# Editing a minibinder against RecX

The target was the regulatory protein RecX from an unclassified Chloroflexota bacterium, possibly a single domain of it.

Target sequence: MQENSEGLLDNDETILVMVHKRIRKRAGYDLDSEDITRALGELGYPLTEDEVLEGLGHLKREGYIRAFEDTDETVRRNPRIVRYWGLEITPEGAMKAIDLMNQFRYGA

Its site consisted mainly of strands and adjoining loops, modeled against a helical minibinder of 92 residues.

Starting binder: SFFERIRALGGGGYNNVGMLEEAEGDPAEYRRLVSKLLKHLQRRRKRNRADFAEAEAERDEDEIETHRRREAFLEAVIAIVEAEQRAVEAAQ

Predicted complex (target, then binder):
């Protein structure tokens, strides 16, 4: 958890909560990393697209979300992920998001 | 096989097979994911065609070539995913 004077969530936790909230509003078929970046900006938590991509990557590795990946097809070796799409939340991710929302009151 | 054909495209193509490989044991989930992938690729092709038209209007030769290459890639991968969708539907 990232430390600060306000006790705010670190990027990974903030992104997970946003994914959870957005999936509940939509069936999840159209949710992508650009949607998450936009939604965070609208709430006053401006993360860059690269920061969102990094957080989504961590969440996927930890088993909290599933997603398809788009890479830069013009790069032959070690192409970078430029978008996560088809975002889905796992049961573990949903439970974690709910716990985080309860812990911080902002999602209550 | 489908995965062999996708990996043969190189780069961007193989990054989309992980979720499908994980779903091979669940035919309904596999069908859903193949359909989802195809719709996504079709949207990318549509956007790329719009970007190509803009590049032509601006006479931006580097962008024209970039979008031409992307079109060729998207057409190839879409054909493979369409074939897989037909195969999955026929197995129903």
């Amino acid at each position: 958890m990232q430390e600060n004077s306000e006790g705010l969530l670190d990027n990974d936790e903030t992104i997970l909560v946003m994914v959870h909230k957005r999936i509940r509003k939509r069936a999840g078929y159209d949710l992508d990393s650009e949607d998450i970046t936009r939604a965070l900006g609208e709430l006053g938590y401006p993360l860059t697209e690269d920061e969102v991509l990094e957080g989504l990557g961590h969440l996927k590795r930890e088993g909290y979300i599933r997603a398809f990946e788009d890479t830069d097809e013009t790069v032959r070796r070690n192409p970078r992920i430029v978008r996560y799409w088809g975002l889905e939340i796992t049961p573990e991710g949903a439970m974690k998001a709910i716990d985080l929302m309860n812990q911080f009151r902002y999602g209550a | 096989s489908f995965f062999e054909r996708i990996r043969a495209l190189g780069g961007g193509g193989y990054n989309n097979v992980g979720m499908l490989e994980e779903a091979e044991g669940d035919p309904a989930e596999y069908r859903r994911l193949v359909s989802k992938l195809l719709k996504h690729l079709q949207r990318r092709r549509k956007r790329n065609r719009a970007d190509f038209a803009e590049a032509e209007a601006e006479r931006d030769e580097d962008e024209i070539e970039t979008h031409r290459r992307r079109e060729a890639f998207l057409e190839a991968v879409i054909a493979i995913v369409e074939a897989e969708q037909r195969a999955v539907e026929a197995a129903q």

On the target, aromatic Phe68 and Trp85 lay among charged residues, including Arg66, Glu69, Asp70, Glu73 and Glu88. All structures and binding outcomes here were computed, and none was measured. Each mutant was compared with its parent, the best design up to that point.

## Mutant 1

The binder received glutamate in place of both Met19, which rested against the target's Arg66, Ala67 and Phe68, and Leu37, which met its Trp85. The modeled complex suggested looser binding than the parent's. No reliable pose emerged. Burying charges against aromatic rings was probably costly, though neither edit was tested alone.

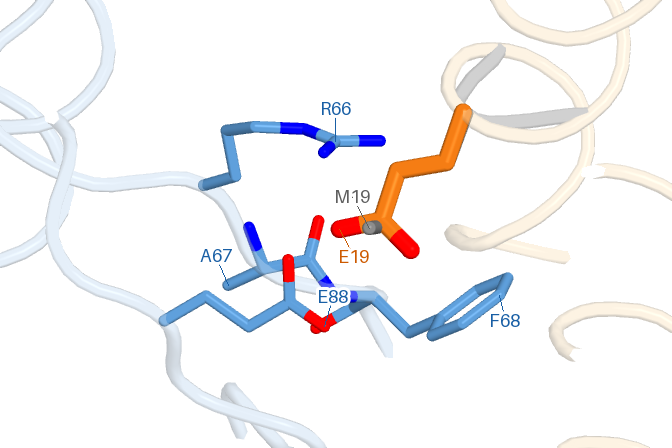
Glutamate in place of Met19, laid onto the parent's pose near target Arg66, Ala67 and Phe68, with the old side chain gray, the new orange and target residues blue. Dashes in these pictures mark polar contacts in a single prediction; the discussion ignores those that don't recur across predictions.

## Mutant 2

The edit was arginine in place of the binder's Lys36, which formed a salt bridge with target Glu88. Of parent and mutant, neither was predicted to bind better. Arginine kept that bridge and also reached target Asp30, so extra charge pairing brought no evident gain.

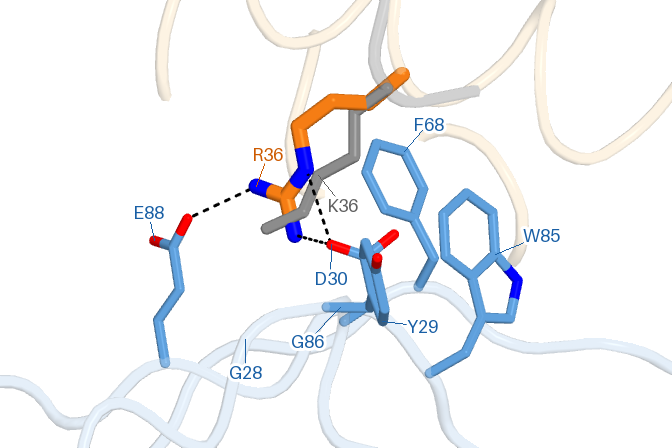
Arginine in place of Lys36, with target Asp30 and Glu88.

## Mutant 3

This binder had tryptophan in place of Lys36, the partner of target Glu88, and histidine in place of Leu37, which touched target Trp85. It was predicted to stick as well as the parent. Trp36 lay against the target's Gly86 and Glu88, while His37 still met Trp85. New packing may have offset the lost salt bridge.

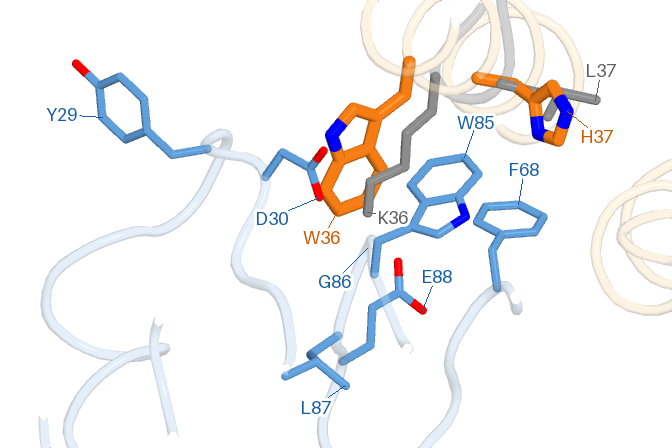
Tryptophan in place of Lys36 and histidine in place of Leu37, with target Trp85, Gly86 and Glu88.

## Mutant 4

The binder took leucine in place of Asn15, which grazed target Glu69 and Thr71, and serine in place of Arg47, which sat near the like-charged target Arg83. Modeling suggested that the pair loosened binding. The pose was uncertain. Leucine may have suited its polar neighbors poorly, but either edit could have been responsible.

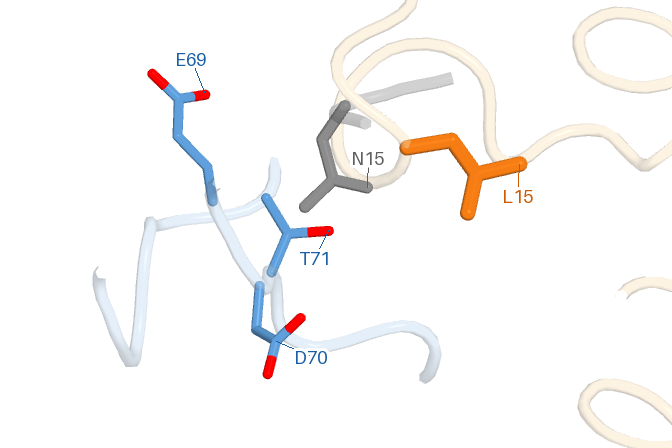
Leucine in place of Asn15, laid onto the parent's pose near target Glu69, Asp70 and Thr71.

## Mutant 5

Here the only edit was leucine in place of the binder's Arg47, the neighbor of target Arg83. The prediction favored neither mutant nor parent. Leucine made no lasting target contact, and the repulsion it removed had apparently mattered little.

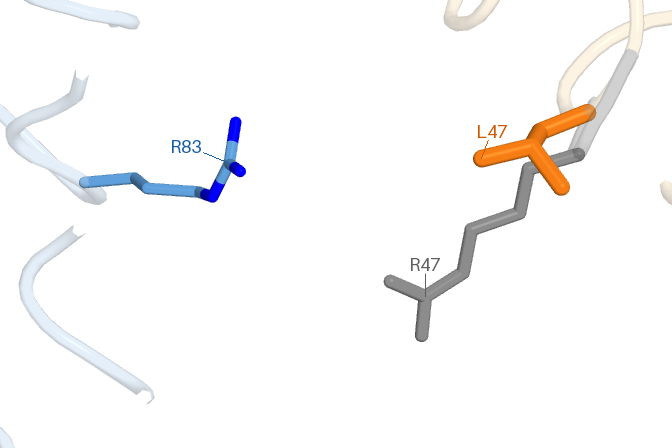
Leucine in place of Arg47, with target Arg83.

## Mutant 6

The binder had serine in place of Gly12, which lacked a steady target contact. It was expected to bind about as well as the parent. Serine found no partner either. The salt bridge from binder Lys36 to target Glu88 disappeared, again suggesting it was dispensable.

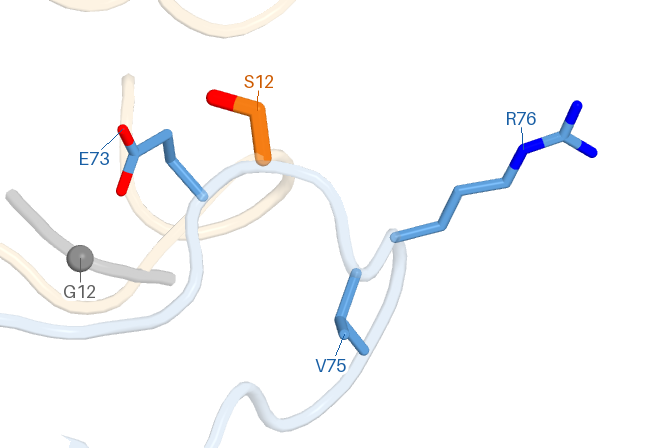
Serine in place of Gly12, with the parent laid onto the new pose near target Glu73, Val75 and Arg76.

## Mutant 7

The edit was histidine in place of the binder's Arg43, which brushed target Asp30. The modeled complex suggested essentially unchanged binding. Histidine made no regular contact, and binder Lys36 paired with Asp30, perhaps compensating.

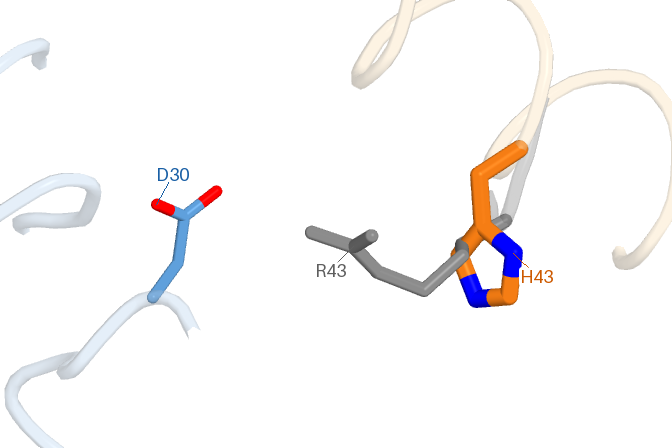
Histidine in place of Arg43, with target Asp30.

## Mutant 8

The binder received alanine in place of Leu33, which pressed against target Phe68. Of the two designs, the parent was the better predicted binder. The mutant could not be placed with confidence. Alanine's lone methyl group was probably too short to cover the ring as leucine had.

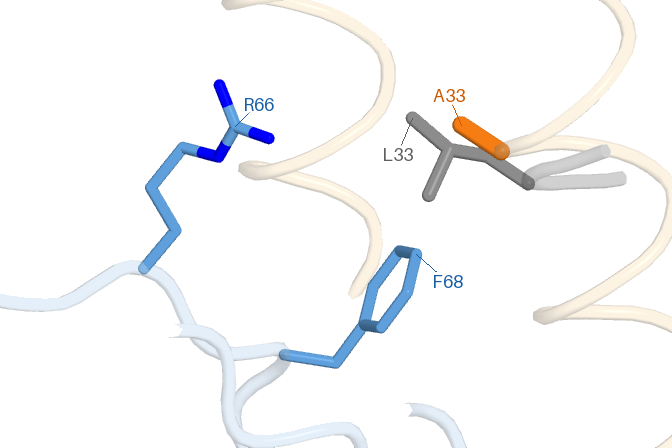
Alanine in place of Leu33, with target Arg66 and Phe68.

## Mutant 9

This binder had alanine in place of Val17, which made no steady target contact, and phenylalanine in place of Leu37, which touched target Trp85. It was predicted to stick better than the parent, and both edits were carried forward.

Ala17 stayed out of contact, whereas Phe37 spanned the target's Phe68 and Trp85. Binder Leu20 now reached Phe68 too, and binder Asn15 hydrogen-bonded to target Glu69. Fuller packing around the aromatic rings was a plausible cause, although the edits were never separated.

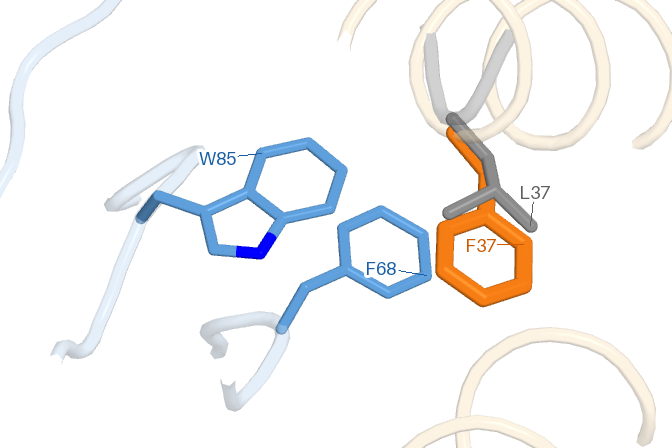
Phenylalanine in place of Leu37, with target Phe68 and Trp85.

## Mutant 10

The edit was leucine in place of the binder's Thr66, at the fringe of target Thr74. The model suggested looser binding than the new parent's. Leucine touched Thr74 just as lightly, so the contacts did not explain the loss.

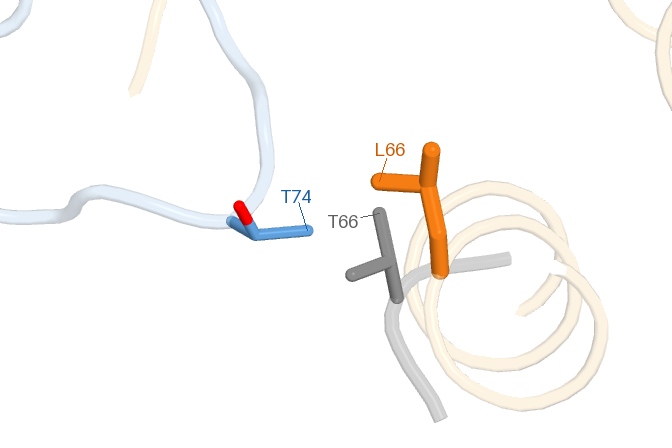
Leucine in place of Thr66, with target Thr74.

## Mutant 11

The binder took arginine in place of Asn16, which leaned on target Phe68 and hydrogen-bonded to the backbone of target Glu69. The parent was by far the better predicted binder. The mutant had no dependable pose. A backbone hydrogen bond demands precise reach, and arginine was probably too long for the space asparagine filled.

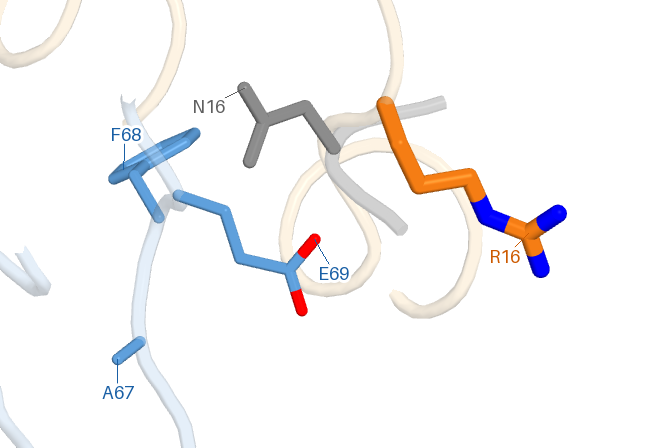
Arginine in place of Asn16, with target Ala67, Phe68 and Glu69.

## Mutant 12

The edit was tyrosine in place of the binder's Met19, which lay across target Arg66, Ala67 and Phe68. The binder bearing tyrosine was predicted to stick better and became the parent.

Tyr19 preserved that packing and added a hydrogen bond to target Glu88. Binder Lys36 settled against target Trp85, although Asn15 lost its hold on target Glu69. Tyrosine likely suited this spot by offering a ring to the nonpolar surface and a hydroxyl to the neighboring acid.

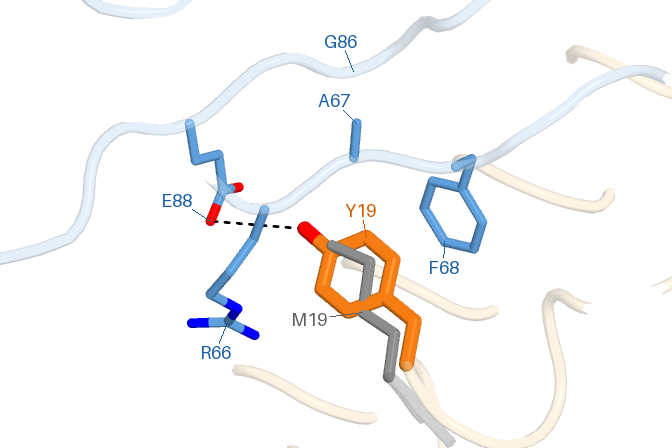
Tyrosine in place of Met19, with target Arg66, Ala67, Phe68 and Glu88.

## Mutant 13

The binder received phenylalanine in place of Gly11, a loop residue skimming target Pro79, and arginine in place of Asn15, then only lightly touching target Glu69. The modeled complex suggested much looser binding. Yet Phe11 met target Glu73, and Arg15 formed a salt bridge with Glu69. These contacts did not account for the loss, which may have reflected crowding.

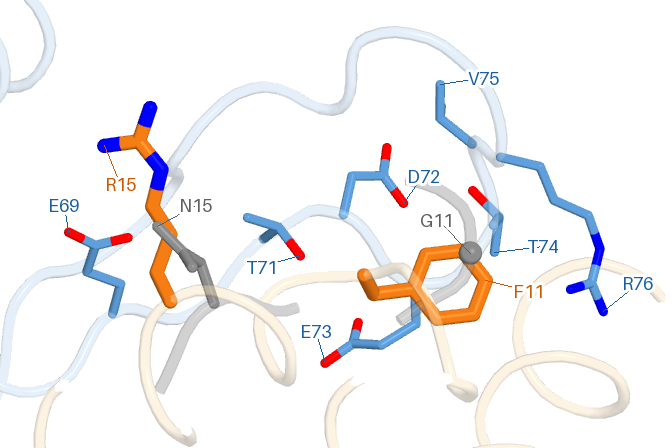
Phenylalanine in place of Gly11 and arginine in place of Asn15, with the parent laid onto the new pose near target Glu69, Thr71 and Glu73.

## Mutant 14

The edit was asparagine in place of the binder's Leu41, which had no stable target contact. Of the two, the mutant was the better predicted binder, and it became the parent.

Asn41 did not engage the target either. However, the backbone of binder Gly12 hydrogen-bonded to target Thr71, and Asn15 regained its hydrogen bond to target Glu69, while binder Arg70 lost a salt bridge to target Glu73. The benefit was presumably indirect, perhaps a small shift in how the helices sat.

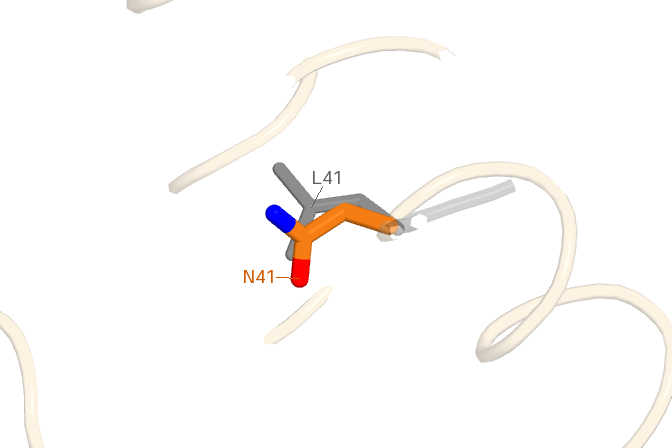
Asparagine in place of Leu41, with no target residue close enough to be drawn.

## Mutant 15

This binder had phenylalanine in place of Tyr19 and isoleucine in place of His40. Tyr19 had covered target Arg66 through Phe68 and bonded to Glu88, while His40 had both nestled against and hydrogen-bonded to target Asp70 and Trp85. The mutant was predicted to stick far worse than the parent, and its placement was unreliable. Neither new side chain could form those hydrogen bonds, a likely cost that could not be apportioned between them.

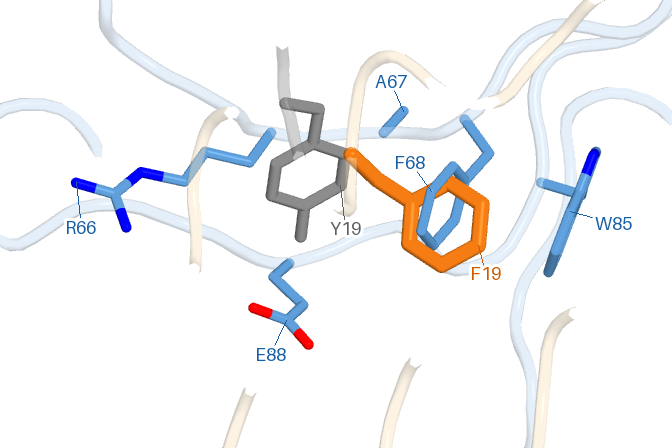
Phenylalanine in place of Tyr19, laid onto the parent's pose near target Arg66, Phe68 and Glu88.

## Mutant 16

The sole edit was phenylalanine in place of the binder's Gly11, which grazed target Thr71 and Pro79. Modeling suggested that it loosened binding. The ring lay against Pro79, but the hydrogen bond from binder Gly12 to Thr71 vanished. The loop may have needed glycine's small size or flexibility, which would also fit mutant 13.

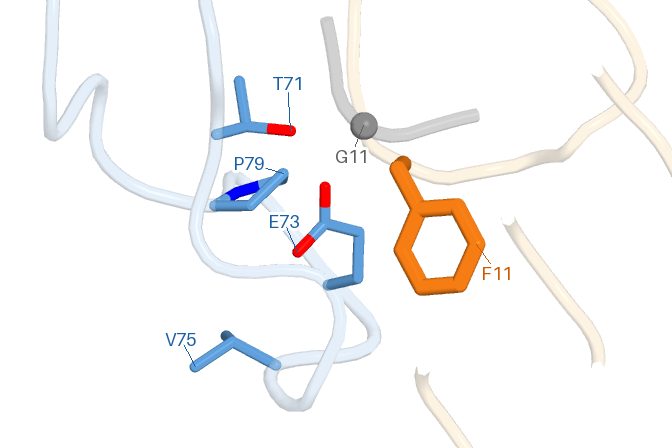
Phenylalanine in place of Gly11, with target Thr71 and Pro79.

## Mutant 17

The binder took arginine in place of Asn15, which hydrogen-bonded to target Glu69, and tyrosine in place of Thr66, which now rested against target Thr74. The predictions strongly favored the parent.

Arg15 again formed a salt bridge with Glu69, and Tyr66 contacted target Asp72 and Thr74, but binder Arg70 lost its bridge to Asp72. Larger side chains may have disturbed the fit. Both positions had featured in earlier losses, so neither edit could be singled out.

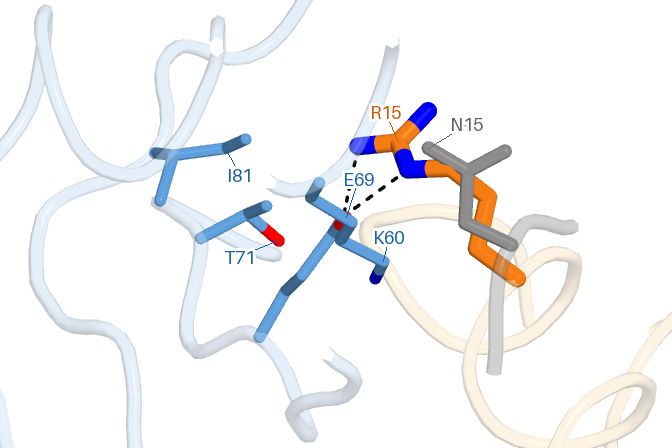
Arginine in place of Asn15, with target Lys60, Glu69 and Thr71.

## The final design

Mutant 14 was the best overall, carrying Ala17, Tyr19, Phe37 and Asn41. It was predicted to bind far better than the starting design, with a confidently modeled interface.

Final binder: SFFERIRALGGGGYNNAGYLEEAEGDPAEYRRLVSKFLKHNQRRRKRNRADFAEAEAERDEDEIETHRRREAFLEAVIAIVEAEQRAVEAAQ

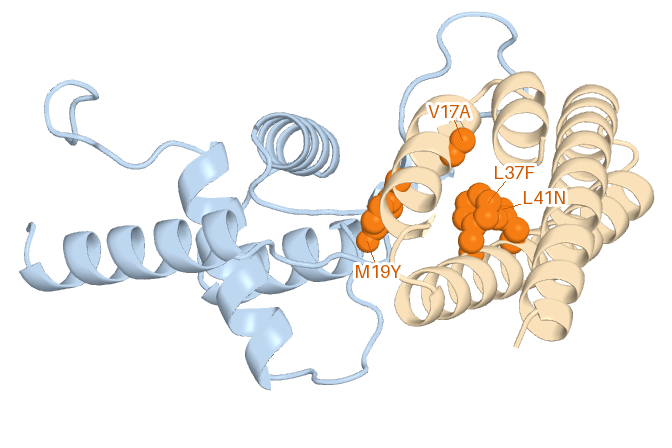
The final complex, with the target pale blue, the binder pale orange and side chains that differ from the start as orange spheres.

## What the target wanted

The predictions favored close packing around the target's Phe68 and Trp85, supplied by binder Leu20, Leu33, Phe37 and a tyrosine at 19 that also reached target Glu88. They favored compact hydrogen-bonding side chains alongside: Asn15 and Asn16 facing target Glu69, and His40 facing target Asp70 and Trp85. Glycine at 11, threonine at 66 and, indirectly, asparagine at 41 were also preferred, while binder positions 12, 36, 43 and 47 tolerated the substitutions tried.

The predictions disfavored shrinking the binder's Leu33, lengthening Asn16, or putting bulky hydrophobic residues at 11 or 66. On the evidence of paired edits only, they also argued against acids at 19 and 37, leucine or arginine at 15, and removing the hydrogen-bonding groups at 19 and 40. Added salt bridges were no guarantee of tighter predicted binding.